The target is anaphase-promoting complex subunit 5 from Rhodosorus marinus.

Target sequence: MLAKIHLFLGQQHEALLKIRQITPFALNALPCRYRGEHHLTHAMCMAESDGHAYEEIVAELDRARTSFEKASYLTGYLETEILAAKTADRFSKQKERDQAAREARSISKRIGAAARKLPMVELGRLLSLAAMN

Starting antibody Fv, with its heavy (H:) and light (L:) chains each numbered sequentially: VH: QVQLVESGGGVVQPGRSLRLSCAASGFTFSDYNMHWVRQTTGKGLEWVAIIFADGNQTYYADSVKGRLTISRDNSKNTLYLQMNSLRVEDTALYYCARLYNPFQLSPSDRPIWGQGTMVTVSS VL: DIQMTQSPSTLSASVGDRVTITCRASQSVDDYLAWYQQKPGKAPNLLIYKASFLQSGVPSRFSGSGSGTEFTLTISSLQPDDFATYYCQQSNQGVTFGQGTRVEIK

Predicted structure:
Amino acid sequence: MLAKIHLFLGQQHEALLKIRQITPFALNALPCRYRGEHHLTHAMCMAESDGHAYEEIVAELDRARTSFEKASYLTGYLETEILAAKTADRFSKQKERDQAAREARSISKRIGAAARKLPMVELGRLLSLAAMN
Amino acid sequence: QVQLVESGGGVVQPGRSLRLSCAASGFTFSDYNMHWVRQTTGKGLEWVAIIFADGNQTYYADSVKGRLTISRDNSKNTLYLQMNSLRVEDTALYYCARLYNPFQLSPSDRPIWGQGTMVTVSS
Amino acid sequence: DIQMTQSPSTLSASVGDRVTITCRASQSVDDYLAWYQQKPGKAPNLLIYKASFLQSGVPSRFSGSGSGTEFTLTISSLQPDDFATYYCQQSNQGVTFGQGTRVEIK
Repeated sequence: MLAKIHLFLGQQHEALLKIRQITPFALNALPCRYRGEHHLTHAMCMAESDGHAYEEIVAELDRARTSFEKASYLTGYLETEILAAKTADRFSKQKERDQAAREARSISKRIGAAARKLPMVELGRLLSLAAMN
Repeated sequence: QVQLVESGGGVVQPGRSLRLSCAASGFTFSDYNMHWVRQTTGKGLEWVAIIFADGNQTYYADSVKGRLTISRDNSKNTLYLQMNSLRVEDTALYYCARLYNPFQLSPSDRPIWGQGTMVTVSS
Repeated sequence: DIQMTQSPSTLSASVGDRVTITCRASQSVDDYLAWYQQKPGKAPNLLIYKASFLQSGVPSRFSGSGSGTEFTLTISSLQPDDFATYYCQQSNQGVTFGQGTRVEIK
């Protein structure tokens, strides 16, 4: 969580410091959503630096994917598949890129469907508030 | 020239105390979790304790819990091991170490070990 | 505590031999396992991290495999520089080392 905030602010060194502080033991005590955010952030840091094998980055992406699926956290899952597609493209892994891109599109549709339900629920809430007055 | 240098070892009687020190140089000490690991010919490497980078979390092996205390002073780049109520079975070469943790070190970094300081507990 | 058991404790081998050392964990450690080499009078040196990744500067004759509870270090063609003691280390829950495997010249 804190490491992801640093990456969002463009503070990559600070993000790495936070990733470096946690151990697998401490990480495994966290809820699946936060474990997913850790693995995704670690993969982002590895992808932005040179010298990491494709398989190393993918291993962290797989852990992020599994964690976000268990948490039903679609936003994190989508970010994971987008990074998976970008990473596969950089390493000339066309099959893996296309598969990750298809999965990202599928997740986007699921998010879009949930968002459409939100406007209908919000409209119902607004109508209820108006009826009170 | 990344370096860890232990000191404070020696020969002591059972029940006595020692304080080990480890001077770190060549890397940003305050960024890393640090460990003590001890070694004997009979048991090989035995992990003793960890202290987190900010000094606020510590964990110990069951064999030393309550008798040994890990601490650090980030302003002095120094790791410590306070050893109380020493037993013959605590006789070992004690290493200060920055151990590999897949989230703590980049793949290009290496773990760092000191030369070790010998602790002998005997009558 | 997670116990790590290595086998064999000692093995004798000749230059050119394929050497296999195993490490078994008392419960799953996922892939958070490292292999170290230690020579007499020296501190341990990392060979393999995260079960199967070769540390920078380590010869390619070293390889690691496994996950969960069973792990293997393989030296494909033993060299004179490889006569040493090898340790596995888990870091999934705390830190625990295996008891070591000494590789001796025949």

All structures and outcomes below come from comparing predicted complexes, and none is measured.

## Variant 1: L:N92E

The L:N92E variant is predicted to bind the target far worse than the starting design. In CDR-L3, L:N92 forms a backbone-to-backbone hydrogen bond with target F25, whereas the glutamate variant cannot be placed reliably on the target. Glutamate has the same backbone groups, so the likely difficulty is its added charge or length. The starting design remains the running best.

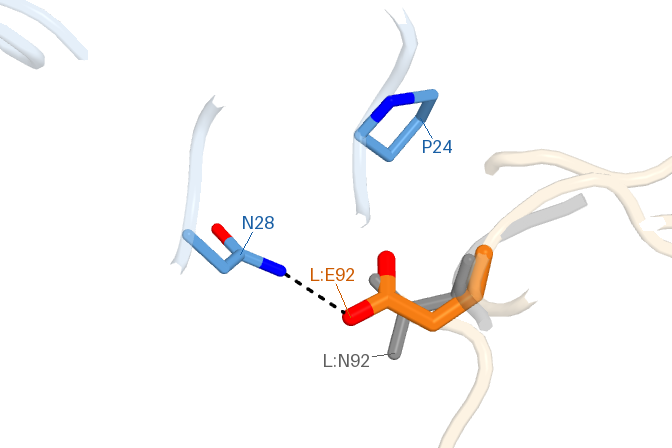
L:N92E near target P24 and N28, with the old side chain in gray, the new one in orange and target residues in blue. Dashes in these pictures mark polar contacts in a single prediction; the description keeps to bonds found in a majority of the models.

## Variant 2: H:F103Y

Owing to H:F103Y, the modelled complex weakens greatly. The CDR-H3 phenylalanine nestles among target I22, T23, P24, L27, H38 and H42, and with tyrosine no dependable binding arrangement emerges. The only addition is a hydroxyl, which suggests that this partly hydrophobic site lacks either the room or a partner for a polar tip. H:F103 stays.

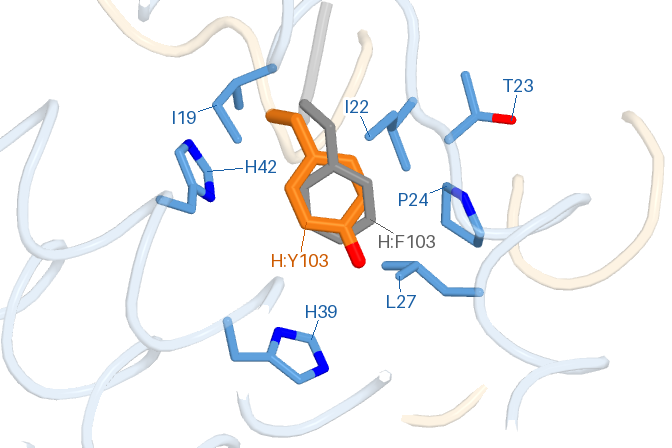
H:F103Y among target I19, I22, T23, P24, L27, H39 and H42.

## Variant 3: L:Y49R

If the binder undergoes L:Y49R, its complex with the target is expected to form less readily. The framework residue L:Y49 both lies against target E56 and hydrogen-bonds to it. Arginine could in principle pair with that glutamate, but the variant's placement is too uncertain to show such a bridge. A complementary charge seems a poor substitute for the ring and its hydroxyl, and the change is dropped.

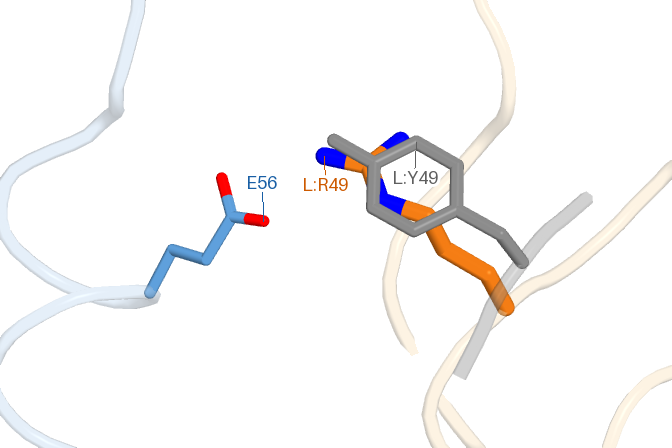
L:Y49R beside target E56.

## Variant 4: H:F103D

The H:F103D variant is computed to bind far worse than the running best. Aspartate removes the ring that rests against target I22, P24, L27 and their neighbours, and the resulting complex is poorly defined. Burying a carboxylate is costly because it must shed water. Together with the tyrosine result, this points to a site that prefers a nonpolar side chain, and phenylalanine is again retained.

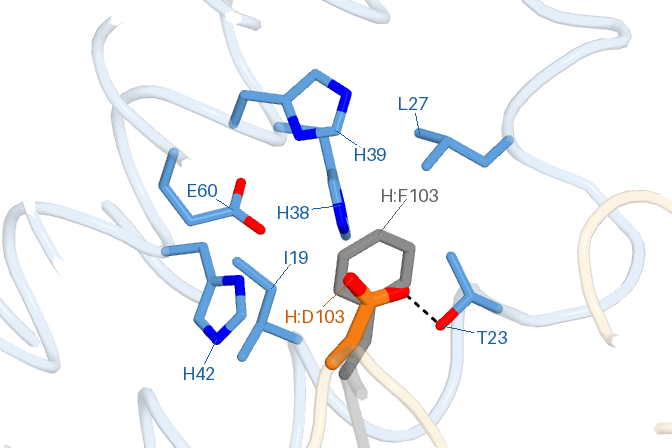
H:F103D with target I19, T23, L27, H38, H39, H42 and E60.

## Variant 5: H:Q104P

Owing to H:Q104P, the predicted complex strengthens greatly. The CDR-H3 glutamine has no consistent contact with the target, while the proline's backbone hydrogen-bonds to target H42. The adjacent H:L105 also gains a backbone hydrogen bond to target S49, although H:F52 and H:F103 lose their packing against target T23.

Proline restricts backbone rotation, so it may hold the loop in a shape that presents its main chain to the target. This variant becomes the running best.

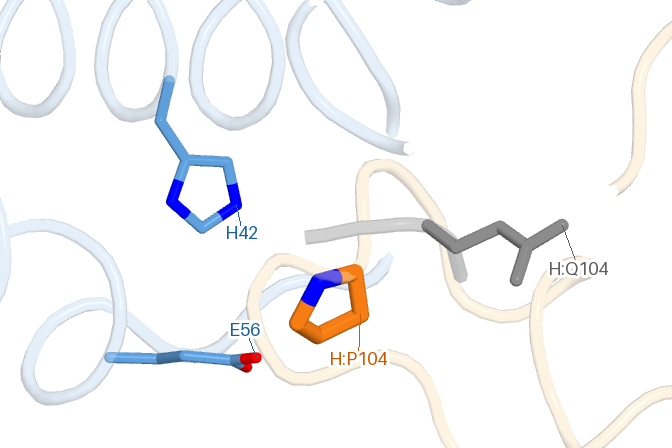
H:Q104P near target H42 and E56, with the old binder superimposed on the new pose.

## Variant 6: H:D31M

If the binder undergoes H:D31M, the complex is predicted to form more readily. In CDR-H1, aspartate's hydrogen bond to target H13 gives way to methionine packing along target H13, L16 and L17. A long, flexible, nonpolar side chain plausibly suits this leucine-bearing stretch of helix.

Nearby, H:Y32 gains a hydrogen bond to target R20, and H:A53 settles against target Q21 and bonds to it through its own backbone. The change joins H:Q104P in the running best.

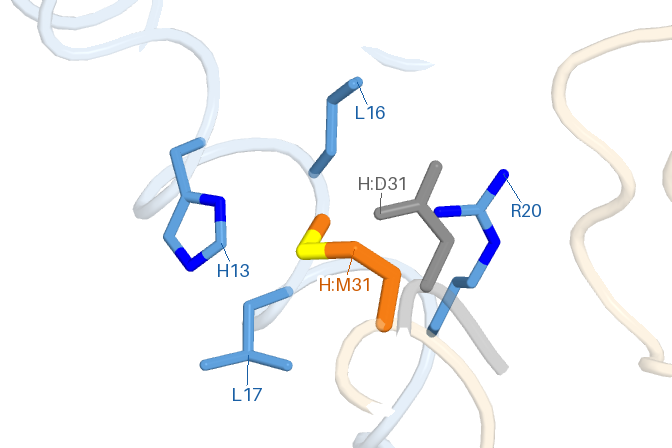
H:D31M alongside target H13, L16, L17 and R20.

## Variant 7: L:Q93K

The L:Q93K variant is expected to bind about as well as the running best. Glutamine and lysine both lean on target F25 from CDR-L3. Each has methylene groups that can lie against a ring, so the group at the tip probably matters little. The running best keeps L:Q93.

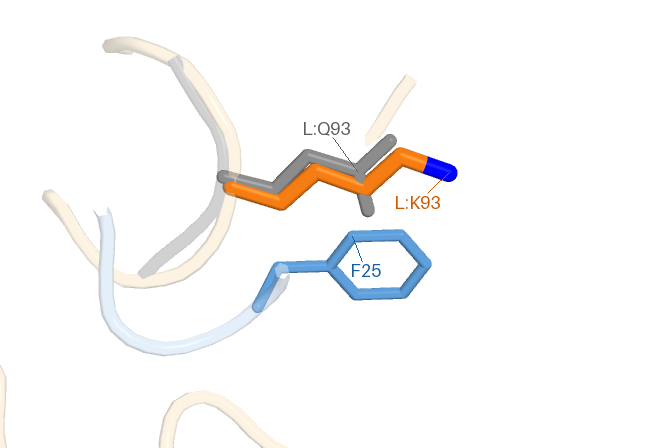
L:Q93K next to target F25.

## Variant 8: H:D109G

Owing to H:D109G, the computed complex weakens sharply. H:D109 in CDR-H3 forms a salt bridge with target R20, and the glycine variant has no trustworthy position on the target. Glycine both removes the negative charge and loosens the backbone, and either effect could contribute. The aspartate is kept.

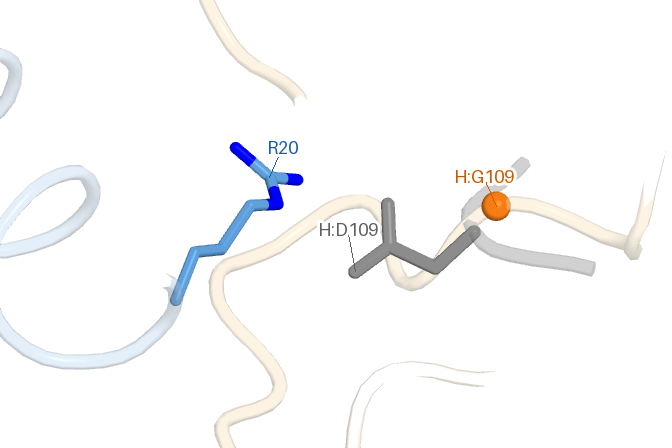
H:D109G and target R20, with the variant superimposed on the earlier design's pose.

## Variant 9: H:M31L

If the binder undergoes H:M31L, the complex is expected to form less readily. Leucine still meets target H13 but loses the packing that methionine makes with target L16 and L17. Hydrophobicity alone therefore seems insufficient. Methionine's longer, unbranched chain probably reaches surface that neither leucine nor aspartate covers as well, and it remains in the running best.

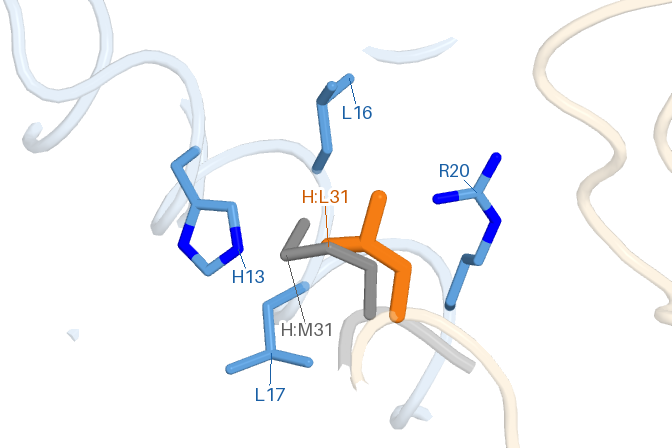
H:M31L alongside target H13, L16, L17 and R20.

## Variant 10: H:S106Q

The H:S106Q variant and the running best are predicted to bind about equally. This CDR-H3 serine only grazes target S49 and H52. Glutamine extends that faint contact to target L16 and R20, and H:L105 gains packing against target H42. Coming near more residues apparently adds little when the new side chain engages none of them firmly. The change is not carried forward.

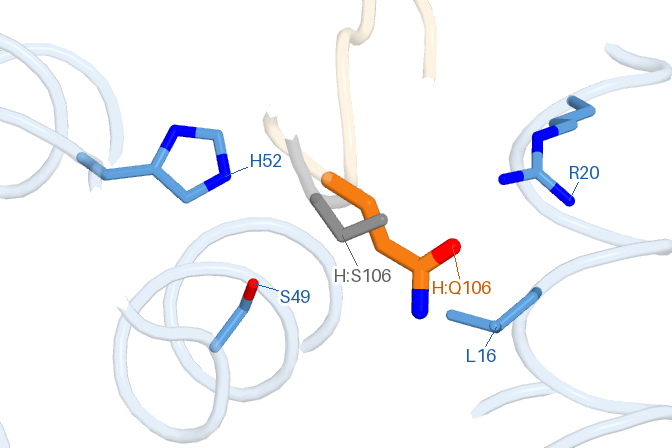
H:S106Q near target L16, R20, S49 and H52.

## Variant 11: L:Y32L

Owing to L:Y32L, the modelled complex becomes much weaker. In the running best, this CDR-L1 tyrosine rests on target P24 and hydrogen-bonds to target R63. Leucine preserves the proline contact but has no hydroxyl to offer the arginine. The missing bond is a likely cause, although a flat ring may also fit against proline better than a branched chain does. Tyrosine stays.

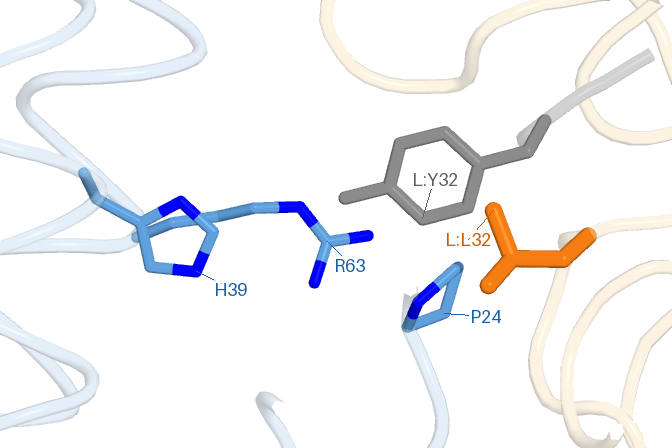
L:Y32L with target P24, H39 and R63.

## Variant 12: H:L105I

If the binder undergoes H:L105I, the complex is computed to form more readily. Both CDR-H3 residues pack against target L16, I19, R20 and C45, and both make backbone hydrogen bonds to target S49 and H52, so their own contacts do not explain the gain.

The new feature is a hydrogen bond from the backbone of H:F103 to target H42. Isoleucine branches closer to the main chain and may adjust the loop enough to favor that bond. The change enters the running best.

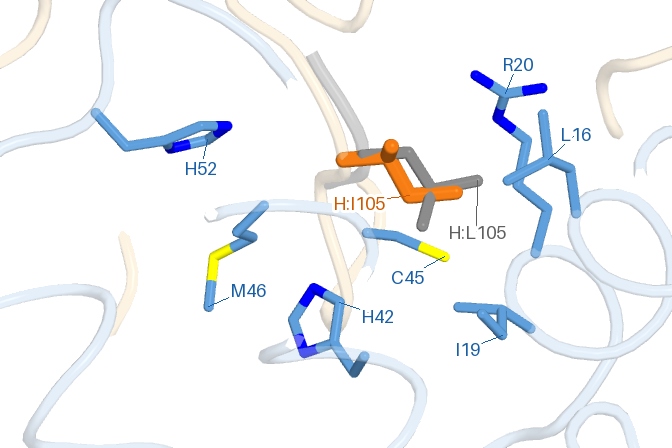
H:L105I among target L16, I19, R20, H42, C45, M46 and H52.

## Variant 13: L:D30W

The L:D30W variant is predicted to bind the target worse. In CDR-L1, aspartate makes a salt bridge with target R63, whereas tryptophan merely brushes target N28. The large ring apparently finds too little surface to repay the lost charge pair, and L:D30 is retained.

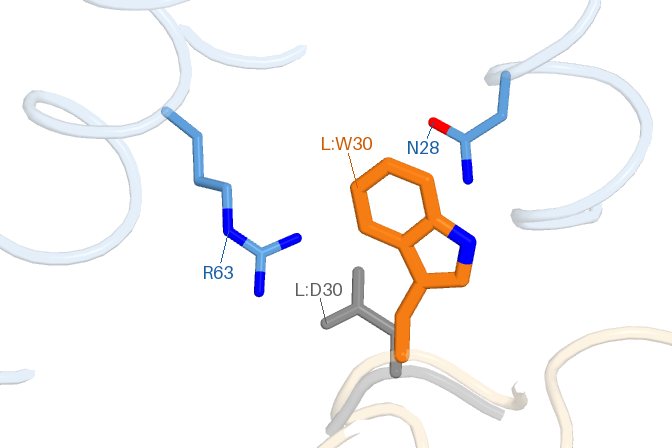
L:D30W near target N28 and R63.

## Variant 14: L:S91A

With L:S91A, the modelled complex stays about as stable as before. Serine and alanine each make only glancing contact with target P24 from CDR-L3, which suggests that the hydroxyl contributes little to the interface. The running best is unchanged.

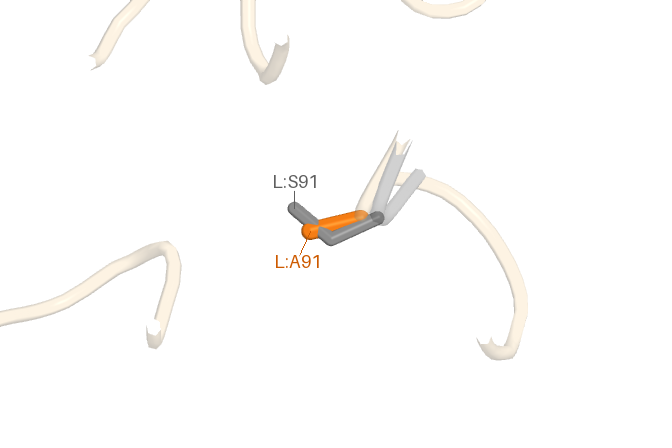
L:S91A, with no target residue close enough to be drawn.

## Variant 15: H:Y32T

If the binder undergoes H:Y32T, the complex is expected to form far less readily. The CDR-H1 tyrosine lies against target R20 and hydrogen-bonds to it, while the threonine variant yields no reliable bound structure. Threonine also carries a hydroxyl, but it probably lacks the reach and broad face needed to engage the arginine. The change is discarded.

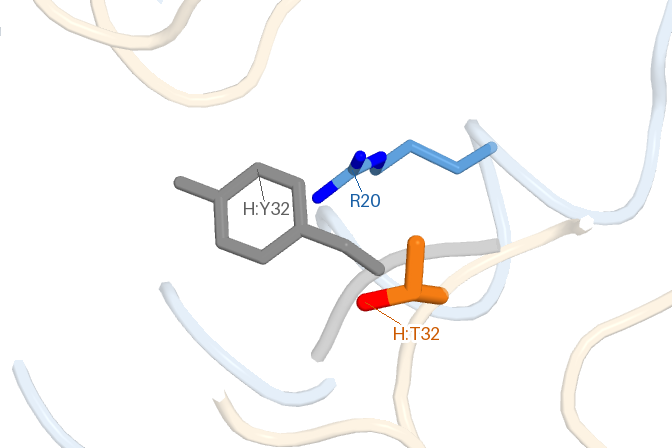
H:Y32T beside target R20.

## The resulting design

The best design overall is variant 12, which combines H:D31M, H:Q104P and H:L105I with the original light chain. It is predicted to bind far better than the starting design, and its interface is modelled with confidence.

Final sequence: VH: QVQLVESGGGVVQPGRSLRLSCAASGFTFSMYNMHWVRQTTGKGLEWVAIIFADGNQTYYADSVKGRLTISRDNSKNTLYLQMNSLRVEDTALYYCARLYNPFPISPSDRPIWGQGTMVTVSS VL: DIQMTQSPSTLSASVGDRVTITCRASQSVDDYLAWYQQKPGKAPNLLIYKASFLQSGVPSRFSGSGSGTEFTLTISSLQPDDFATYYCQQSNQGVTFGQGTRVEIK

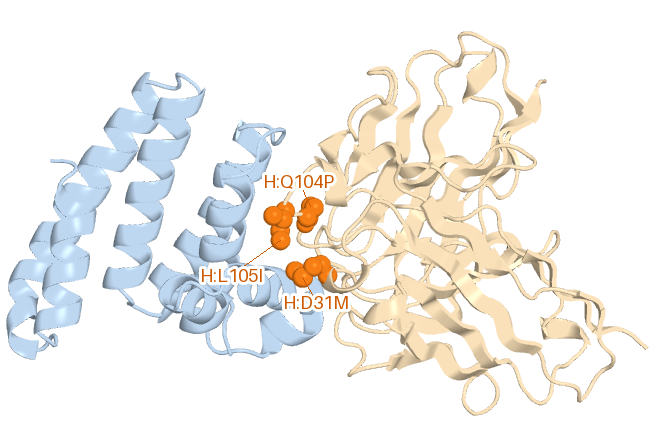
The whole final complex, with the target in pale blue, the binder in pale orange and the side chains that differ from the start as orange spheres.

## What the target wants from a binder

The predictions favor a CDR-H3 that combines nonpolar packing with backbone hydrogen bonds. Phenylalanine at H:103 fits among target I22, P24, L27, H38 and H42. Proline at H:104 and isoleucine at H:105 appear to shape the loop for bonding to target H42, S49 and H52, while the isoleucine covers target L16, I19, R20 and C45. In CDR-H1, position H:31 does best with the long, flexible methionine.

Around this core, the predictions favor an aspartate and a tyrosine near each key arginine: H:D109 and H:Y32 at target R20, and L:D30 and L:Y32 near target R63. In the final model, L:Y32 retains only its packing on target P24. Tyrosine at L:49, facing target E56, and asparagine at L:92, beside target F25, are also worth preserving. Positions L:91, L:93 and H:106 tolerate the changes tried without a clear gain.

The changes to avoid, by these predictions, are those that add polarity at H:103, put a negative charge at L:92, shorten H:M31, replace the contacting tyrosines with nonaromatic residues, or break the salt bridges to target R20 and R63.